# Mutating a helical minibinder against a DUF2190 family protein

The target was a bacterial DUF2190 family protein.

Target sequence: MATNYIQPGEVMDYTASADISSGDVVVVGARVGVALNDIANGETGPVQVSGVFELPKDTAVALSQGALAYWDATAGNIDDTNTNPYAGYVFEDAAAADATVKIKLNG

Starting binder sequence: SAAAQEELRALVRQMRRALREGGSPEEMEEIQRQLEDFFRKYGDEEAKEAFAQLSEEERQQVHRFNRLYVRRLRRRRRQQ

Predicted starting complex, target first:
Amino acid sequence: MATNYIQPGEVMDYTASADISSGDVVVVGARVGVALNDIANGETGPVQVSGVFELPKDTAVALSQGALAYWDATAGNIDDTNTNPYAGYVFEDAAAADATVKIKLNG
Amino acid sequence: SAAAQEELRALVRQMRRALREGGSPEEMEEIQRQLEDFFRKYGDEEAKEAFAQLSEEERQQVHRFNRLYVRRLRRRRRQQ
């Protein structure tokens, strides 16, 4: 058994370039994470990049389980626009009218 | 259709009012139920077409309403 096993999950240290509130989606390079704390502009704080999160969804977009999903930072929601930062895959079907979608972050 | 567009714009007016005046959780849940009914009534394709006809300002109202609604869902879950 590996004695260096720690845990299956990942949290990044992220240095904010604007004030961030706990629960906000944060763009980290080509992907996203979710801030675990408030992070003031210029400060470093924890951003989770794994696990399943319920995130705002573009109202007109239906998303099927297993589909790749992306973050539209301007609209503040998840959609299927693959030129935006990658959020993860859709964990459960989300109907077009659903306000949210469950995303397995970076999965 | 003109009927779908009129119905959708009525929903957007309700969303705008809720954003401006701080709609109750019950009011916001009712708006969300009406949106679900809208998609059920017209089907996804016609509903999506009606959304495409919204102005940019109207589309932003829908996005703002959705973000507020989701934030309230999170708060209710923490209180349970």

All structures and effects on binding were computed by a structure prediction model, and none was measured.

## Candidate 1: L35E

According to the model, L35E likely diminished binding greatly relative to the starting design. L35, on the binder's second helix, had rested against the target's T59. With glutamate there, the binder could not be placed reliably, perhaps because a charged group is costly to shield from water where a nonpolar side chain once sat.

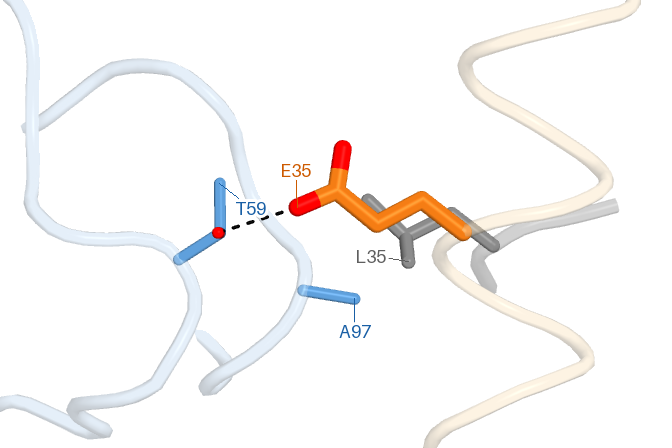
L35E near target residues T59 and A97, with the old side chain gray, the new one orange and the target's residues blue. Here and below, any dashes link polar atoms that lie close in one sampled model; the text counts only contacts that most of the models share.

## Candidate 2: N66A

For predicted binding, N66A was very harmful. N66, on the binder's fourth helix, had hydrogen-bonded to the target backbone at K57 and A99 and packed against A99. Alanine only grazed the target's T59. Loops often leave backbone polar groups available for pairing, which an asparagine amide can exploit and a methyl group cannot.

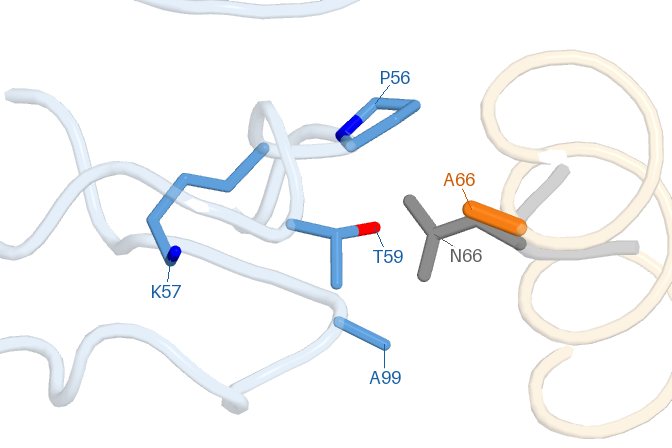
N66A with target residues P56, K57, T59 and A99.

## Candidate 3: D44F

In the D44F variant, the binder's modelled hold on the target was much weaker. D44, at the start of helix 3, had only brushed the target's A62 and A96. Phenylalanine packed against A96, but binder residue F39 lost its contact with target A60, suggesting that the new ring came at the expense of existing packing.

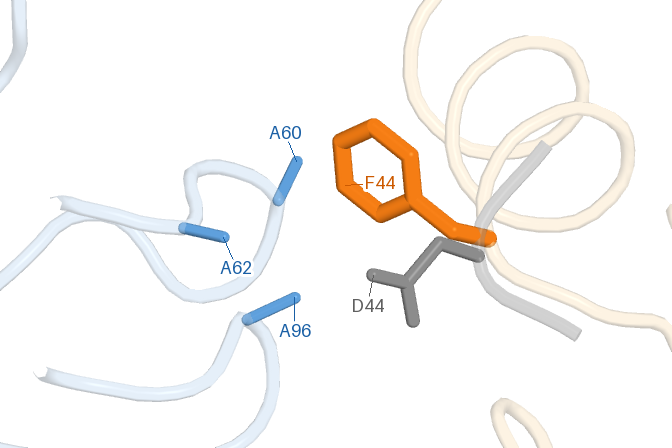
D44F with target residues A60, A62 and A96.

## Candidate 4: E6A

The model estimated that E6A left binding about the same. Neither glutamate nor alanine at this helix 1 position kept any lasting contact with the target, so there was apparently little to gain or lose. The mutation was not carried forward.

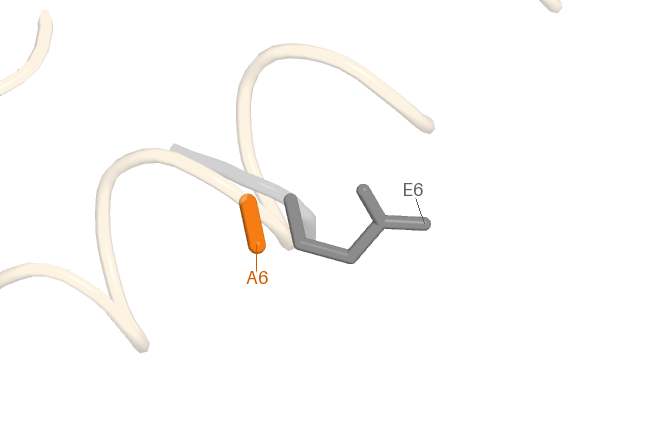
E6A, with no target residue close enough to be drawn.

## Candidate 5: R77M

With R77M, predicted affinity declined from that of the running best. R77, on helix 4, had formed a salt bridge with E54 in a target strand. Methionine is also long and flexible, but it is uncharged and found no stable partner, which pointed to the positive charge as the useful feature.

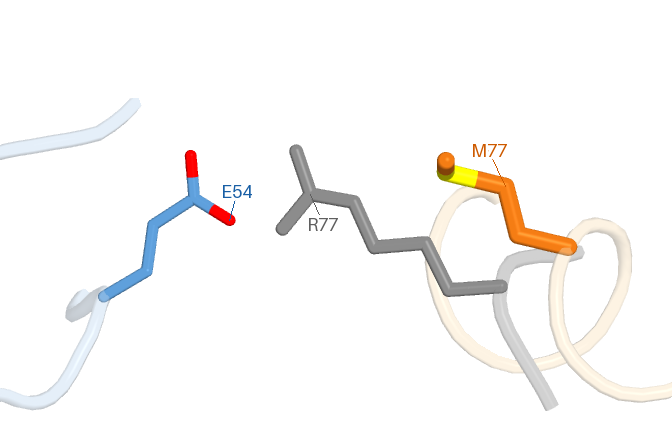
R77M with target residue E54.

## Candidate 6: F39L

The sequence containing F39L was predicted to bind far more loosely. F39, on helix 2, had lain against the target's A60, A96 and A97, and the leucine variant gave no trustworthy arrangement of the complex. A broad aromatic ring can span small alanines on neighbouring loops, and leucine, though hydrophobic, may have had the wrong size and shape.

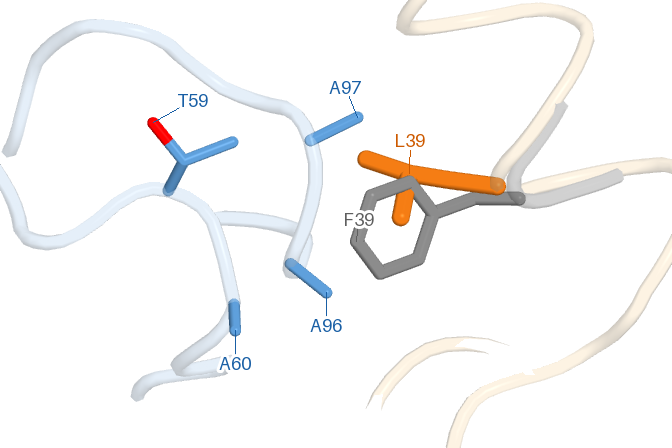
F39L laid onto the earlier design's pose, with target residues T59, A60, A96 and A97.

## Candidate 7: N66M

Going by the model, N66M likely weakened binding a great deal. Methionine kept the packing against target A99, but could not replace asparagine's hydrogen bonds to the target backbone. Binder residue L35 also came away from target T59. Nonpolar contact alone seemed insufficient at this helix 4 site.

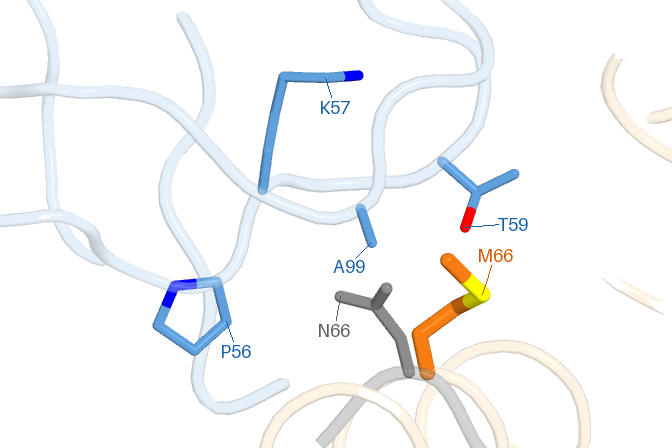
N66M with target residues P56, K57, T59 and A99.

## Candidate 8: D44P

For binding to the target, D44P was computed to be harmful. Aspartate's faint contact with target A62 and A96 disappeared, which hardly explained the decline. Aspartate often stabilizes the start of a helix by accepting hydrogen bonds from its backbone, and losing such a cap could have hurt both this variant and D44F.

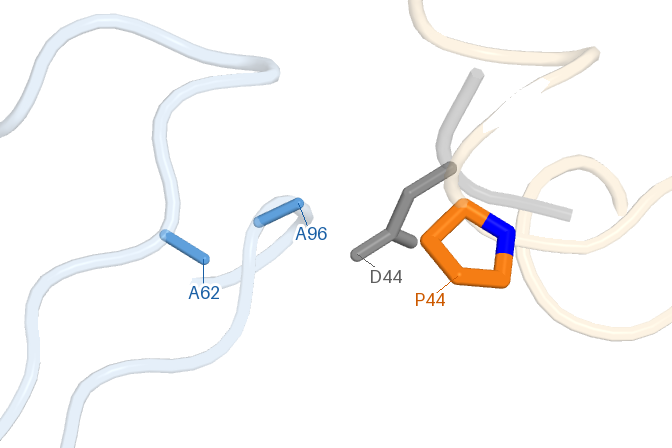
D44P with target residues A62 and A96.

## Candidate 9: E36D

In the E36D variant, the binder's predicted grip was weaker. E36, on helix 2, had packed against the target's A97, whereas aspartate scarcely reached it. Both side chains are negative and differ by a single methylene group, so the shorter reach was the probable cause.

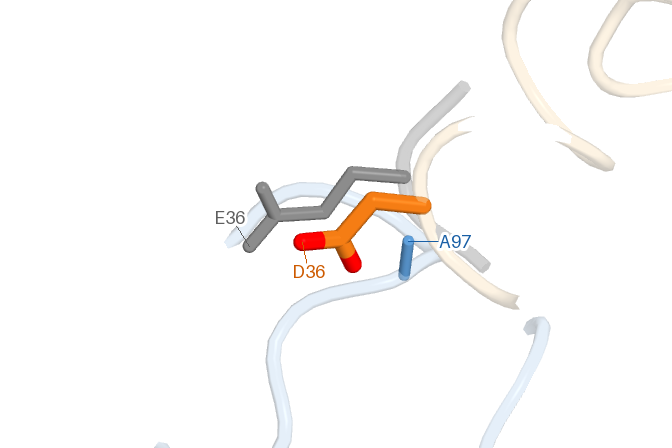
E36D with target residue A97.

## Candidate 10: N66Q

The model estimated that N66Q sharply diminished binding. Glutamine still touched target A99, but the hydrogen bonds to the backbone of K57 and A99 were gone, and binder residue E36 no longer packed against target A97. Glutamine carries the same amide as asparagine on a longer stalk, so the exact placement of that group appeared to matter.

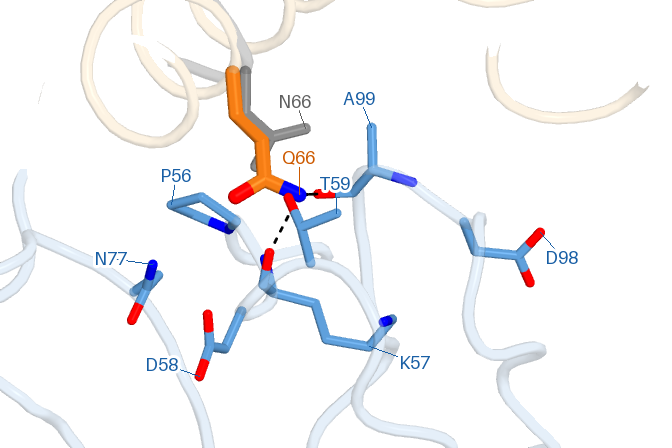
N66Q with nearby target residues, including K57, T59, N77 and A99.

## Candidate 11: R67P

For R67P, computed affinity fell far below that of the running best, which was still the starting design. R67 had hydrogen-bonded to the target backbone at A75, and with proline the model found no convincing way to seat the binder. Proline lacks the backbone NH that a helix relies on, so it may have distorted helix 4 as well as removing that bond.

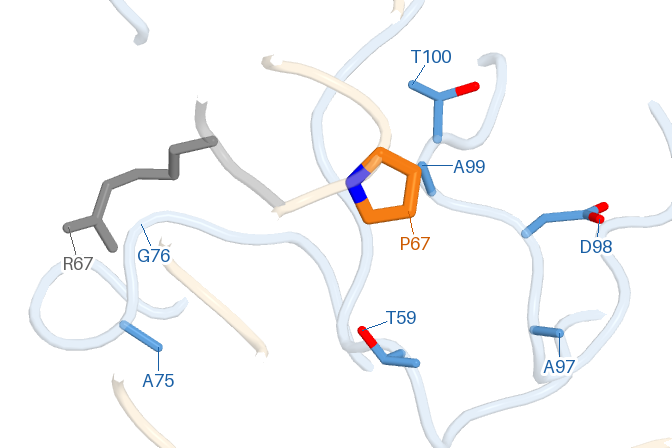
R67P laid onto the earlier design's pose, with target residues including A75, G76, A99 and T100.

## Candidate 12: K48I

The sequence containing K48I was predicted to bind more tightly and became the running best. K48, on helix 3, had made no persistent contact, whereas isoleucine packed against the target's A60. A branched hydrocarbon suits an alanine methyl group, which plausibly explained the gain.

Elsewhere, binder residue R74 came to rest on target G23, while the binder's N66 lost its hydrogen bond to target K57 and its packing on target A99, keeping the bond to the A99 backbone. K48I was carried forward.

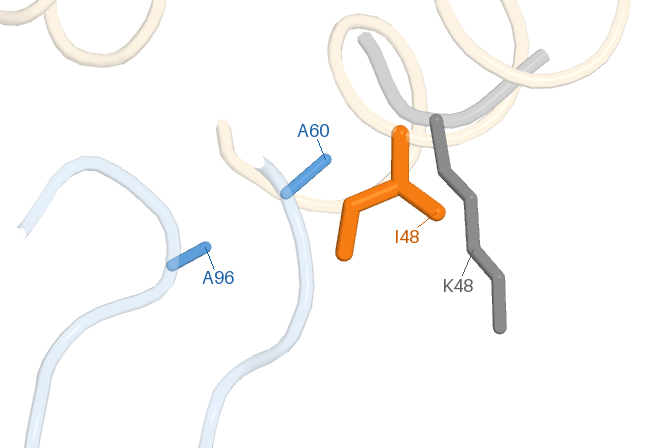
K48I with target residues A60 and A96.

## Candidate 13: N66M on the K48I design

By the model's account, N66M likely diminished binding severely in this background too. Methionine exchanged asparagine's hydrogen bond to the backbone of target A99 for packing against the same residue. The added contact on helix 3 evidently did not make asparagine dispensable.

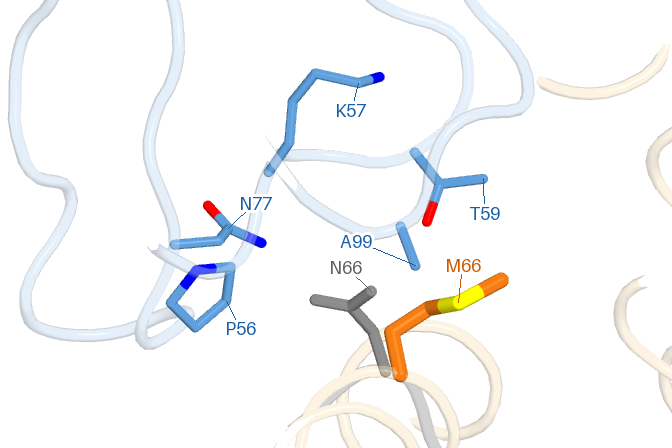
N66M with target residues P56, K57, T59, N77 and A99.

## Candidate 14: F39Q

For modelled binding, F39Q was highly damaging. Glutamine gave up the ring's contact with target A60, packed against A95 and A97, and hydrogen-bonded to the backbone of A96 and A97. The binder's D44 and F51 also gained contacts, with target A96 and A97 respectively.

However, binder residues Q32 and N66 lost their hydrogen bonds to the target backbone, and the binder's Y69 left target A99. As with leucine, removing the ring seemed to unsettle how the whole binder sat, and the new bonds did not compensate.

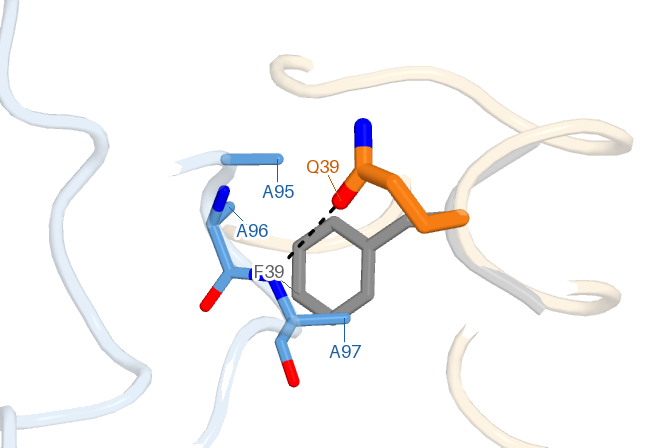
F39Q, with the old binder laid onto the new pose beside target residues A95, A96 and A97.

## Candidate 15: N66H

In the N66H variant, the binder's hold was expected to be much weaker. Histidine hydrogen-bonded to target T59 and packed against T59 and A99, but the bond to the A99 backbone vanished, as did the contact of binder residue V70 with A99. Polarity was apparently not enough without a bond to the target's main chain.

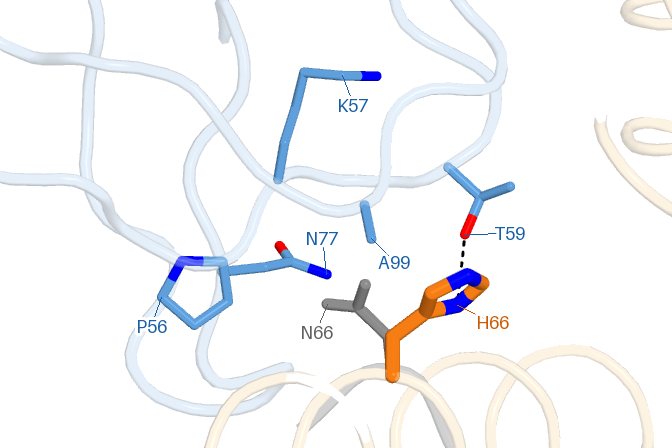
N66H with target residues P56, K57, T59, N77 and A99.

## Candidate 16: V70A

The model estimated that V70A boosted binding, and it joined K48I in the running best. V70, on helix 4, had packed against the target's P56, A99 and T100, while alanine touched only P56.

Other contacts shifted. The binder's F39 gained packing on target T59 as the binder's V62 lost it, and N66 moved its backbone hydrogen bond from target A99 to K57. Binder residue E36 ended up near the similarly charged target D98. The smaller side chain may have let the binder settle more comfortably, although these mixed changes did not establish a cause.

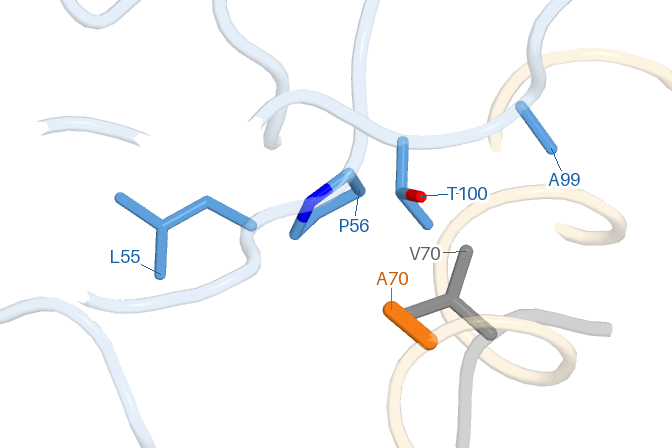
V70A with target residues L55, P56, A99 and T100.

## Candidate 17: E36R

With E36R, predicted affinity showed no real departure from the running best, and the mutation was not kept. Reversing the charge on helix 2 removed a possible repulsion from target D98, but arginine formed no salt bridge and merely skimmed target A97. That repulsion may therefore have cost little.

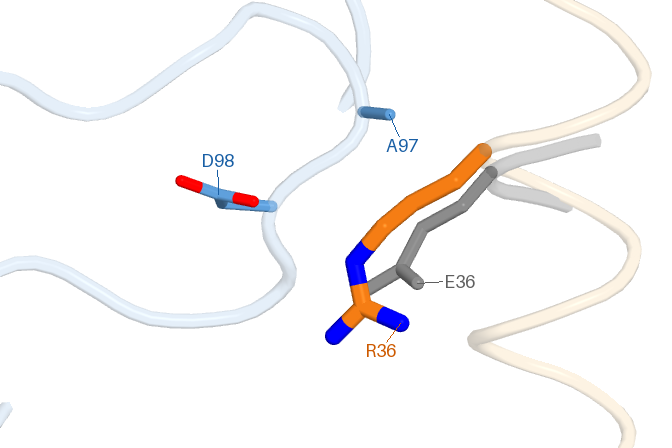
E36R with target residues A97 and D98.

## Candidate 18: N66P

The sequence containing N66P bound far more loosely in the model and was set aside. In the running best, N66 hydrogen-bonded to the target's K57 backbone and to T59, and lay against A99. Proline offered only packing, on K57 and A99, and probably strained helix 4.

The binder's H63 rearranged its hydrogen bonding around target N77 and D58, and its R74 gained a salt bridge to target D24. Meanwhile, binder residues I48 and R67 lost their packing on target A60 and P56, respectively.

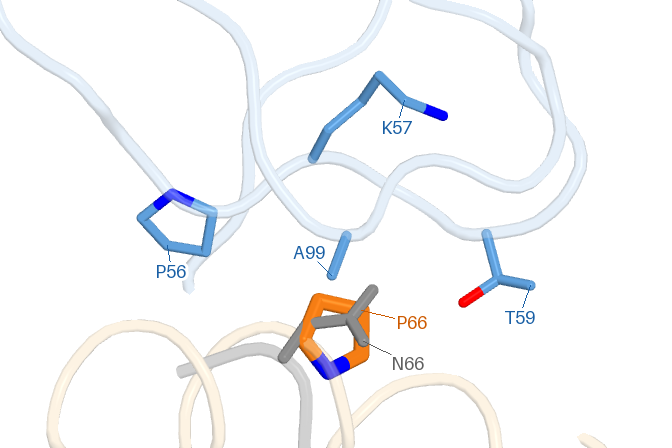
N66P with target residues P56, K57, T59 and A99.

## The resulting design

The best design overall carried K48I and V70A. It was predicted to bind far better than the starting design, and its interface was modelled with confidence.

Final binder sequence: SAAAQEELRALVRQMRRALREGGSPEEMEEIQRQLEDFFRKYGDEEAIEAFAQLSEEERQQVHRFNRLYARRLRRRRRQQ

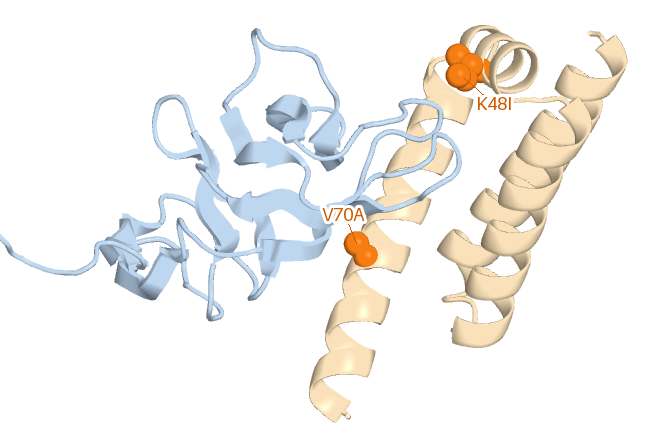
The whole final complex, with the target pale blue, the binder pale orange and the side chains that differ from the start as orange spheres.

## What this target wants from a binder

The predictions favored nonpolar side chains against the target's loop residues T59, A60, A96 and A97. An aromatic ring at binder position 39 spanned this patch, supported by F51 and an isoleucine at 48. At binder position 70, facing target P56, alanine was preferred to the bulkier valine.

They also favored well-placed hydrogen bonds to the target backbone, above all from asparagine at binder position 66, where alanine, methionine, glutamine, histidine and proline all fared far worse. The binder's Q32 and R67 bonded to the backbone of target A97 and A75, and a positive side chain at binder position 77 paired with target E54. Binder residues H63, Y69 and R74 completed the interface, though, like Q32 and F51, they were never varied.

The predictions argued against glutamate at binder position 35, shortening E36, removing the ring at 39, replacing D44 with phenylalanine or proline, and putting proline in helix 4. New contacts were generally a poor trade when they cost the binder its aromatic packing or left position 66 without a bond to the target backbone.